Biochemist: The target is an ASPIC/UnbV domain-containing protein from Coriobacteriia: MTKDGERRGVHKMYVNVVLHVNDEGRIDPLAVIWPDGRTFRIDEVLYRGEPGQLQKGAKTSRFRIRFGRKETNLYLERRQGSPALGTPDVDRWWVNAIDNTPTKPSC

The starting nanobody, numbered sequentially, is: QLQLVESGGGLVQAGGSMRLSCAASGSISTDAMGWHRQAPGKQRELVAAIFGDDTFYDDSVKGRFTISRDNTKNTVYLQMNSLKVEDTAVYYCARLLTSSNRKAYWGQGTQVTVSS

In silico complex, binder last:
Amino acid sequence: MTKDGERRGVHKMYVNVVLHVNDEGRIDPLAVIWPDGRTFRIDEVLYRGEPGQLQKGAKTSRFRIRFGRKETNLYLERRQGSPALGTPDVDRWWVNAIDNTPTKPSC
Amino acid sequence: QLQLVESGGGLVQAGGSMRLSCAASGSISTDAMGWHRQAPGKQRELVAAIFGDDTFYDDSVKGRFTISRDNTKNTVYLQMNSLKVEDTAVYYCARLLTSSNRKAYWGQGTQVTVSS
């Protein structure tokens, strides 16, 4: 996404994420595992946003992460469970991926 | 069910070195693995992790501790150098959670005691 009014194809790409859960239950992402199995360490979480509005059954939080000298967004999509039915929230993590550049998270 | 067994802990003098081992009952080659520690009266904290070709270290141990693994032996190591009294804790090997695998596995823990 580099030119006004023109956009390369981007798509939501679900990723696996290595997680640390502290004693207070906060989930901190440590690494992104790309679909081809490569792992990208998160050197720092710069920002943790509040969950956004419900869209299509899910709320999304944005994490601003640094890996090396680059920053990018990592998104947590949480589909709300039903406390009445005893079903838990379902979490999926995704990044924006630029079509035809699969070798690391897009910035 | 994955089982993790730590070994290598004990008593060591400040400035010394110690290597912890964590033997896994099955393949861990595609897992994220970590070492945590818990000192008396403190919360358990992640000390080091290994995932793919990458590592993570808590700031308190960078430059002194090295995590590694031998996938042919299903074993994770923690080499601890320049040990300080503050490193005294029970050390736990763990398979870390991922968003695709929500079941963590923990070892029984091994005591490391650093005397001055």
């Amino acid at each position: 996404m580099t030119k006004d009014g023109e956009r390369r194809g981007v798509h939501k790409m679900y990723v696996n994420v290595v997680l640390h859960v502290n004693d207070e239950g906060r989930i901190d992402p440590l690494a992104v595992i790309w679909p081809d199995g490569r792992t990208f360490r998160i050197d720092e979480v710069l920002y943790r946003g509040e969950p956004g509005q419900l869209q299509k059954g899910a709320k999304t939080s944005r994490f601003r992460i640094r890996f090396g000298r680059k920053e990018t967004n990592l998104y947590l999509e949480r589909r709300q469970g039903s406390p009445a039915l005893g079903t838990p929230d379902v979490d999926r993590w995704w990044v924006n991926a630029i079509d035809n550049t699969p070798t690391k998270p897009s910035c | 069910q994955l089982q993790l067994v730590e070994s290598g802990g004990g008593l060591v003098q400040a400035g010394g070195s110690m290597r912890l081992s964590c033997a896994a009952s099955g393949s861990i080659s595609t897992d994220a693995m970590g070492w945590h520690r818990q000192a008396p009266g403190k919360q358990r904290e992640l000390v080091a992790a290994i995932f793919g070709d990458d590592t993570f270290y808590d700031d308190s141990v960078k430059g002194r501790f090295t995590i590694s693994r031998d996938n042919t032996k299903n074993t994770v190591y923690l080499q601890m150098n320049s040990l300080k009294v503050e490193d005294t804790a029970v050390y736990y090997c763990a398979r870390l959670l991922t968003s695709s695998n929500r079941k963590a596995y923990w070892g029984q823990g091994t005591q490391v005691t650093v005397s001055s």

Structural biologist: Every structure and binding outcome here is computed, not measured.

Biochemist: The first step is A49Y. Is binding stronger or weaker?

Structural biologist: Much weaker, by prediction, so the starting design remains the baseline. Ala49, in CDR2, has no steady contact with the target. With tyrosine there, the nanobody cannot be placed confidently, leaving no contacts to explain the loss.

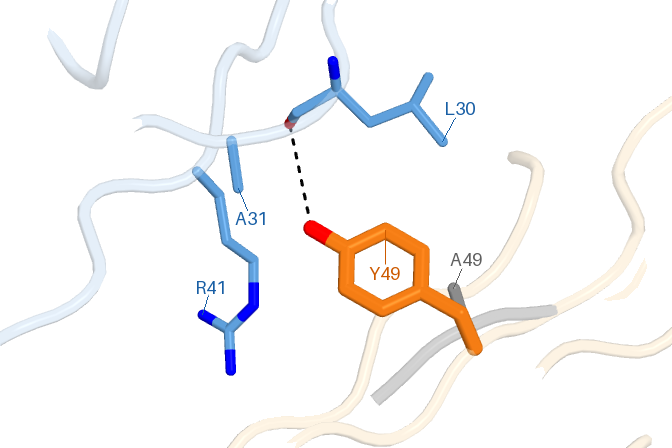
A49Y near target Leu30, Ala31 and Arg41, with the old side chain gray, the new one orange and target residues blue. Throughout, dashed lines are the polar contacts of just the one model drawn; only those that persist from model to model count as bonds in the text.

Biochemist: What does A49Y together with L97I do to target engagement?

Structural biologist: Engagement is predicted to strengthen, and both mutations enter the baseline. Tyr49 now rests against target Leu30 and hydrogen-bonds to its backbone. In CDR3, Ile97 keeps leucine's backbone hydrogen bond with target Leu19 and adds packing against it. Binder Phe51 also trades target Arg41 for Ile33. Isoleucine may help seat CDR3 so that the tyrosine can fit, though its effect without Tyr49 is unknown.

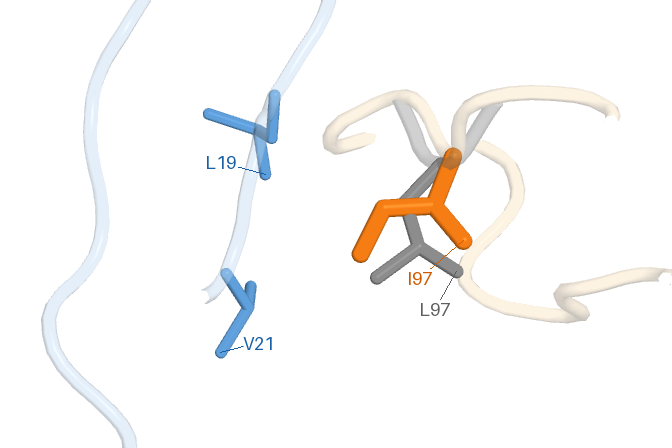
L97I beside target Leu19 and Val21.

Biochemist: Suppose F56H and S99D go in. Is that an upgrade?

Structural biologist: No, a large predicted downgrade. Phe56 in CDR2 only grazes target Arg41, whereas Ser99 in CDR3 hydrogen-bonds with target Asn16 and Val17. The variant has no reliable binding mode. A charge in that network is my suspect, but the mutations cannot be separated.

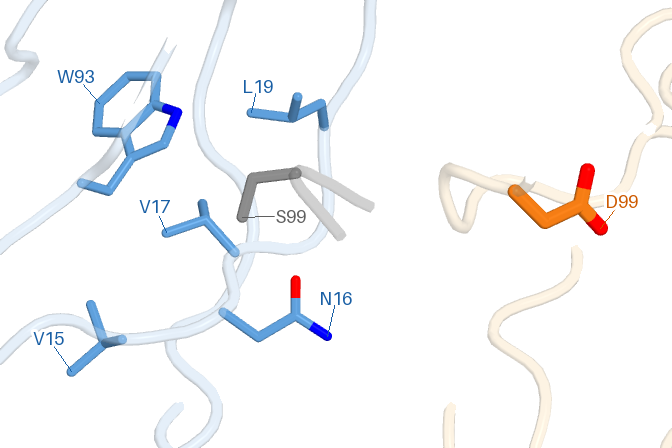
S99D laid onto the earlier design's pose, with target Val15, Asn16, Val17, Leu19 and Trp93.

Biochemist: Is S99G with S100N harmful or helpful?

Structural biologist: Very harmful, the prediction suggests. Both CDR3 serines hydrogen-bond to target Asn16, and without them the complex becomes uncertain. Glycine removes a hydroxyl and adds flexibility, while asparagine changes the reach of the polar group. Either could upset the fit.

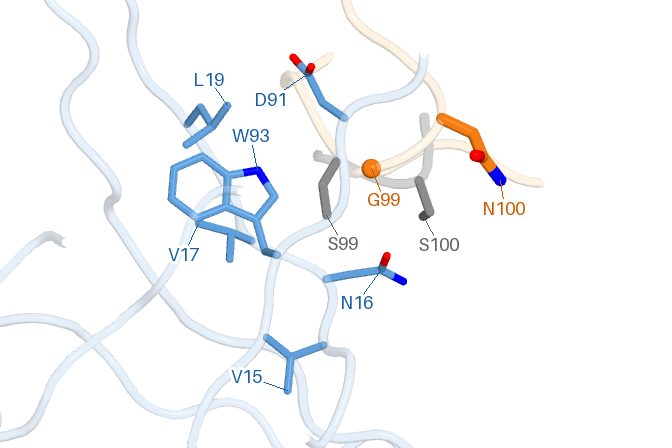
S99G and S100N with target residues including Asn16, Val17 and Trp93.

Biochemist: Is it correct that F51Q with T98Y outperforms the baseline?

Structural biologist: No, it is predicted to underperform badly. Phe51 in CDR2 covers target Val18, Ala31, Ile33 and Thr39. Thr98 in CDR3 hydrogen-bonds to target Asn16 and lies against Val17 and Val18. No dependable arrangement emerges for the variant, perhaps through lost hydrophobic cover, crowding by tyrosine, or both.

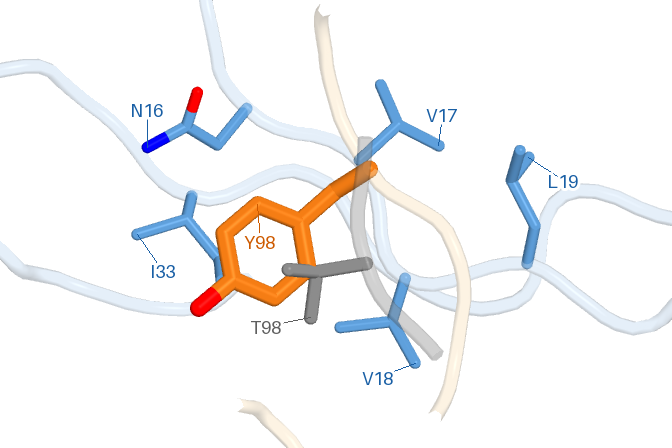
T98Y near target Asn16, Val17, Val18, Leu19 and Ile33.

Biochemist: Pick the word for binding with I97W: stronger or weaker?

Structural biologist: Weaker, by a wide predicted margin. Ile97 meets target Leu19 through both backbone pairing and packing, but the tryptophan variant finds no convincing position. Its large ring may not fit while the backbones stay paired.

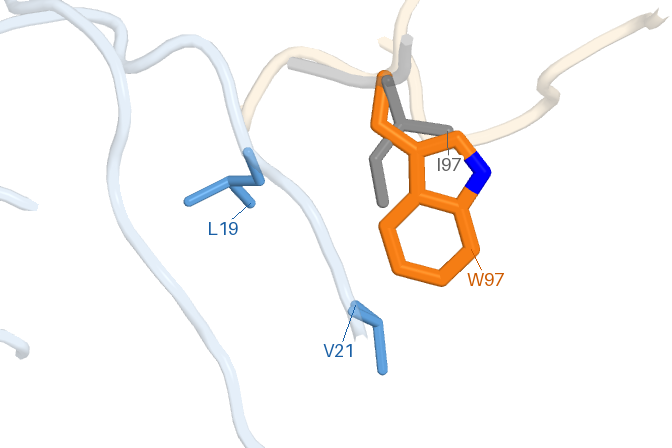
I97W beside target Leu19 and Val21.

Biochemist: What consequence do you expect from T98V?

Structural biologist: Far weaker engagement is expected, and the placement becomes unreliable. Valine is about threonine's size and could plausibly cover target Val17 and Val18, but it has no hydroxyl to offer Asn16. That suggests the polar contact matters.

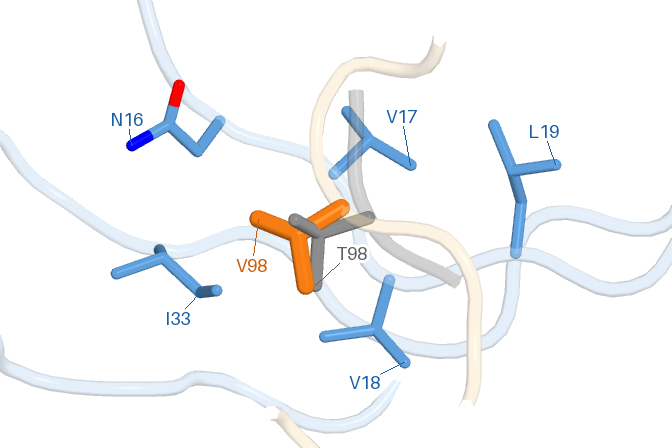
T98V near target Asn16, Val17, Val18, Leu19 and Ile33.

Biochemist: Would swapping in D54L be an upgrade?

Structural biologist: Yes, a predicted upgrade, and it joins the baseline. Asp54 in CDR2 touches only target Arg41, without a salt bridge. Leucine lies along target Thr39, Phe40 and Arg41. This strand seems to reward nonpolar surface, which even arginine can meet with the hydrocarbon part of its side chain.

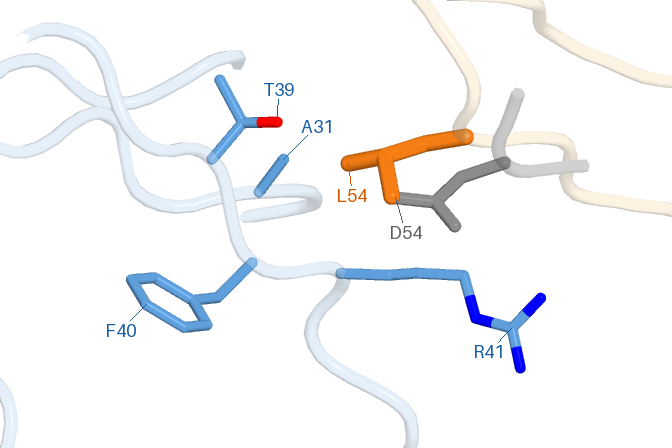
D54L with target Ala31, Thr39, Phe40 and Arg41.

Biochemist: Does N101D harm or help?

Structural biologist: It helps, as computed, and is carried forward. Neither asparagine nor aspartate at this CDR3 position makes a lasting contact with the target, so the contacts do not explain the gain.

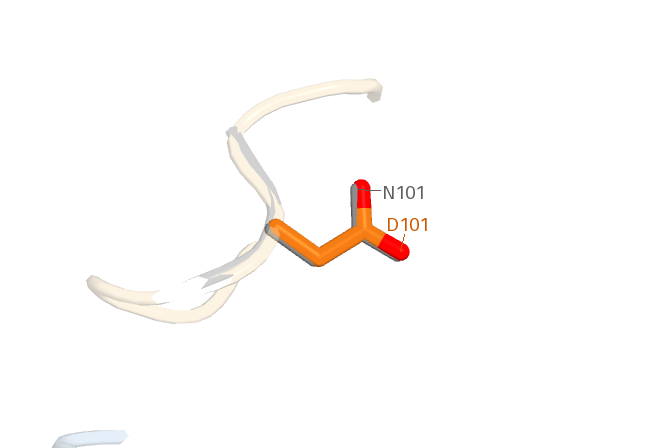
N101D, with no target residue close enough to be drawn.

Biochemist: Is it fair to say Y49F with T98R beats the baseline?

Structural biologist: No, its predicted binding falls far short. Phe49 still leans on target Leu30 but lacks tyrosine's hydrogen bond to that backbone. Arg98 lies against target Asn16 and Ile33, giving up threonine's Asn16 hydrogen bond and Val18 packing. Binder Ser99 gains contact with target Trp93. The lost hydrogen bonds may outweigh the new packing, though neither mutation can be blamed alone.

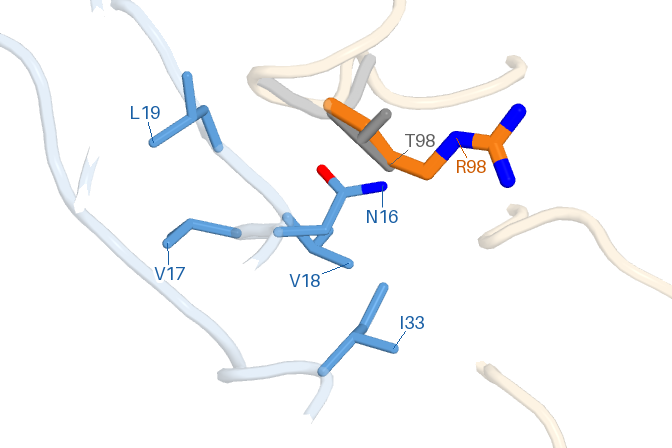
T98R near target Asn16, Val17, Val18, Leu19 and Ile33.

Biochemist: Stronger or weaker with S100K?

Structural biologist: Neither; predicted binding is about equal, so Ser100 stays. Lysine keeps the backbone hydrogen bond to target Asn16 and replaces serine's side-chain bond with packing. Framework Gln43 loses touch with target Asp23. The hydroxyl at position 100 appears dispensable.

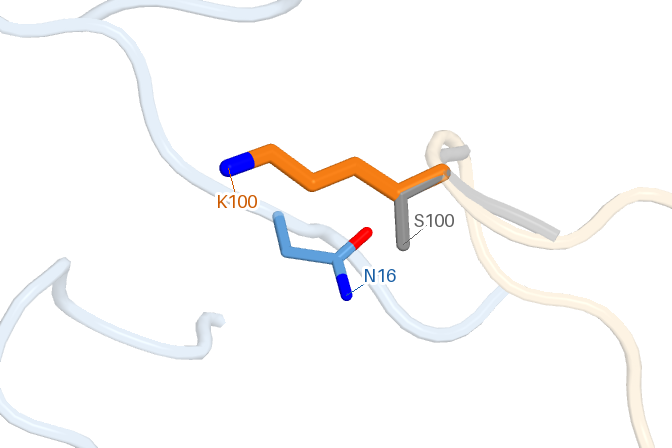
S100K beside target Asn16.

Biochemist: Predict the effect of Y49R on engagement.

Structural biologist: Probably much weaker, with no trustworthy modelled complex. Tyrosine gives target Leu30 a ring to lie against and a hydrogen bond to its backbone. A flexible, charged arginine is presumably a poor substitute beside that leucine.

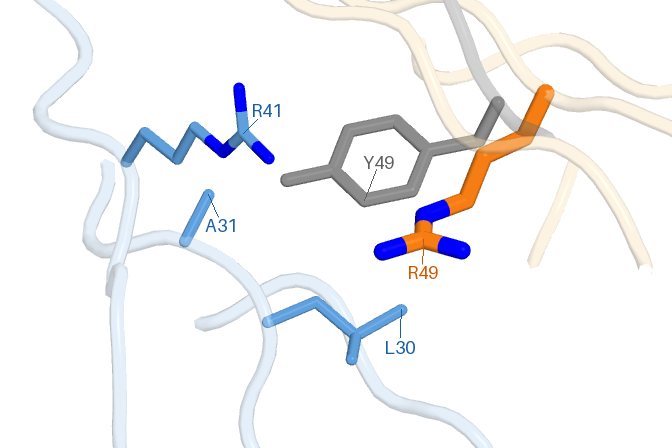
Y49R near target Leu30, Ala31 and Arg41.

Biochemist: Suppose the mutation is I97R. An upgrade?

Structural biologist: No, a steep downgrade in the prediction. Arginine preserves the backbone bond and packing with target Leu19 and reaches Val21, while binder His36 gains a hydrogen bond to target His20. However, binder Arg102 loses its salt bridge with target Asp91, and binder Gln43 leaves target Asp23. Another positive charge near Arg102 may disturb more than the added contacts repay.

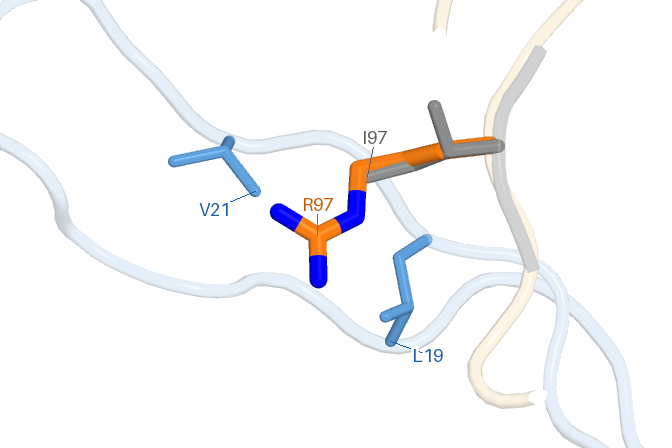
I97R beside target Leu19 and Val21.

Biochemist: Is S99M harmful or helpful?

Structural biologist: Strongly harmful, as modelled. Methionine retains the main-chain bonds to target Asn16 and Val17 and adds packing with Leu19, Asp91 and Trp93. But serine's side-chain bonds to Asn16 and the Val17 backbone vanish, as does binder Thr98's bond to Asn16. Bulk apparently cannot replace that small hydroxyl.

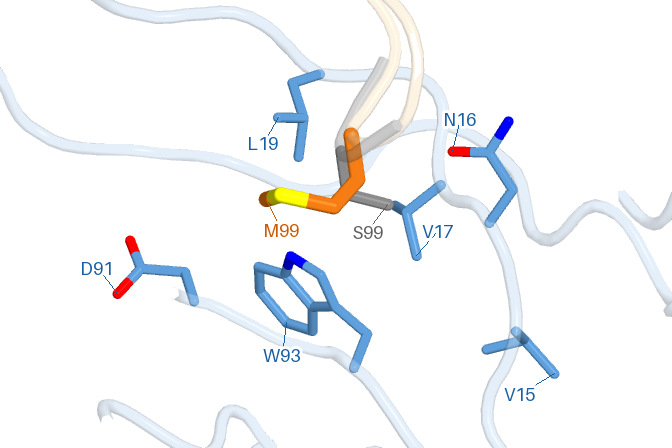
S99M with target residues including Asn16, Val17, Leu19, Asp91 and Trp93.

Biochemist: Does F51Q on its own outperform the baseline?

Structural biologist: No, it is predicted to underperform. Phe51 spans target Val18, Ile33 and Thr39, whereas glutamine keeps only Thr39. Binder Thr98 picks up target Val17, but framework Leu46 parts from target Leu30. This largely hydrophobic patch seems to prefer a ring to a polar amide.

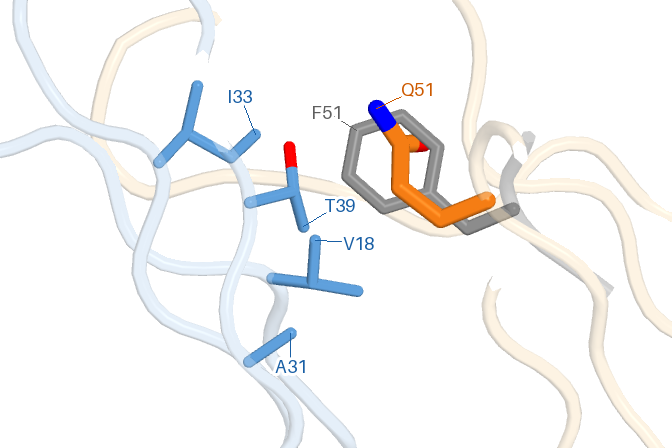
F51Q with target Val18, Ala31, Ile33 and Thr39.

Biochemist: Which word fits Y49E, stronger or weaker?

Structural biologist: Weaker, and greatly so by prediction. Tyrosine's contacts with target Leu30 give way to an uncertain complex. Since both charges fare badly here, I infer that the trouble is losing the ring or burying a charge of either sign.

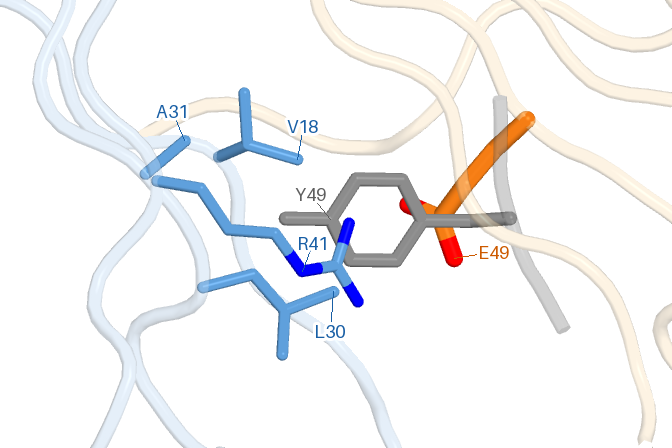
Y49E near target Val18, Leu30, Ala31 and Arg41.

Biochemist: How does L54F affect engagement?

Structural biologist: Little change is predicted, so Leu54 stays. Phenylalanine covers the same target Thr39, Phe40 and Arg41, and binder Phe51 regains target Ala31. Either sizeable hydrophobic side chain seems to serve.

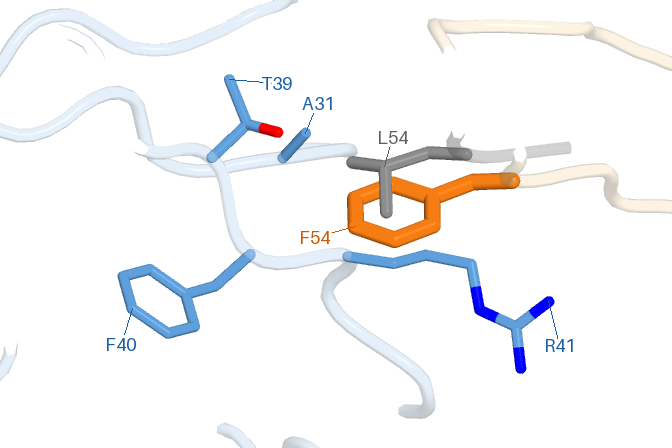
L54F with target Ala31, Thr39, Phe40 and Arg41.

Biochemist: Would L54G together with I97A be an upgrade?

Structural biologist: No, a major predicted downgrade. Gly54 loses target Thr39 and Phe40 and merely brushes Arg41. Ala97 holds the backbone bond with target Leu19 but loses the packing. Binder Leu46 also leaves target Leu30, though binder Phe51 gains target Ala31. The missing nonpolar surface is the likely cause, with each mutation's share unknown.

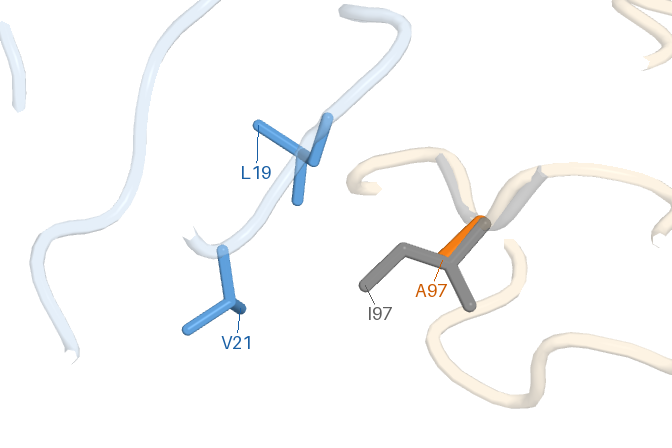
I97A beside target Leu19 and Val21.

Biochemist: And S99K, harmful or helpful?

Structural biologist: Severely harmful, according to the prediction, which offers no credible bound arrangement. Serine's hydrogen bonds with target Asn16 and Val17 probably require a short reach that a long, charged lysine cannot match.

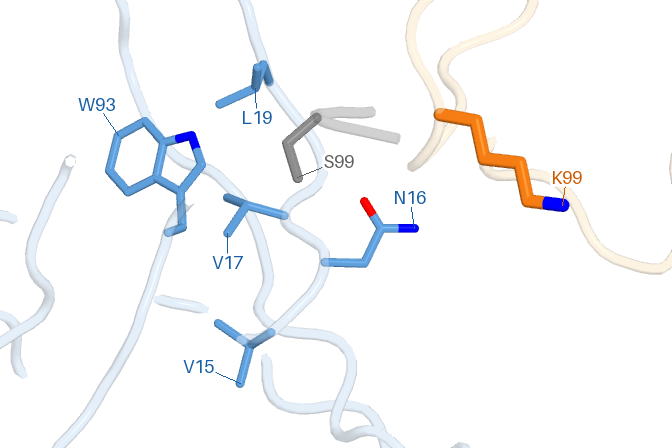
S99K laid onto the earlier design's pose, with target Val15, Asn16, Val17, Leu19 and Trp93.

Biochemist: Which design comes out best?

Structural biologist: The one carrying A49Y, D54L, L97I and N101D. Its interface is confidently modelled, and it is predicted to bind far better than the start. Its sequence is: QLQLVESGGGLVQAGGSMRLSCAASGSISTDAMGWHRQAPGKQRELVAYIFGDLTFYDDSVKGRFTISRDNTKNTVYLQMNSLKVEDTAVYYCARLITSSDRKAYWGQGTQVTVSS

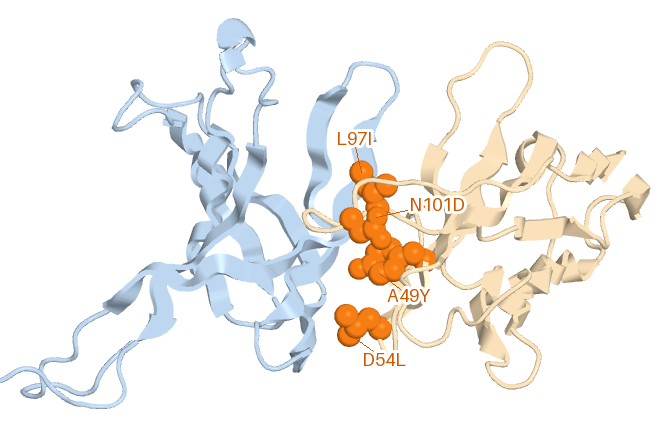
The whole final complex, with the target pale blue, the binder pale orange and the side chains that differ from the start as orange spheres.

Biochemist: So what does this target want from a binder?

Structural biologist: The predictions favor a CDR3 that pairs its backbone with the target strand from Asn16 to Leu19. On the binder, that means isoleucine at 97 for packing and small hydroxyl side chains, Thr98 and Ser99, for hydrogen bonds. Position 100 accepts serine or lysine, aspartate is favored at 101 for unclear reasons, and Arg102 forms a salt bridge with target Asp91.

In CDR2, they favor hydrophobic cover: Tyr49 against target Leu30, provided Ile97 accompanies it, Phe51 over target Val18, Ile33 and Thr39, and leucine or phenylalanine at 54 along target Thr39 to Arg41. They argue against charge at 49, glutamine at 51, tryptophan or arginine at 97, trimming 54 and 97 together, and giving up the hydroxyl at 98 or 99, even in exchange for more packing.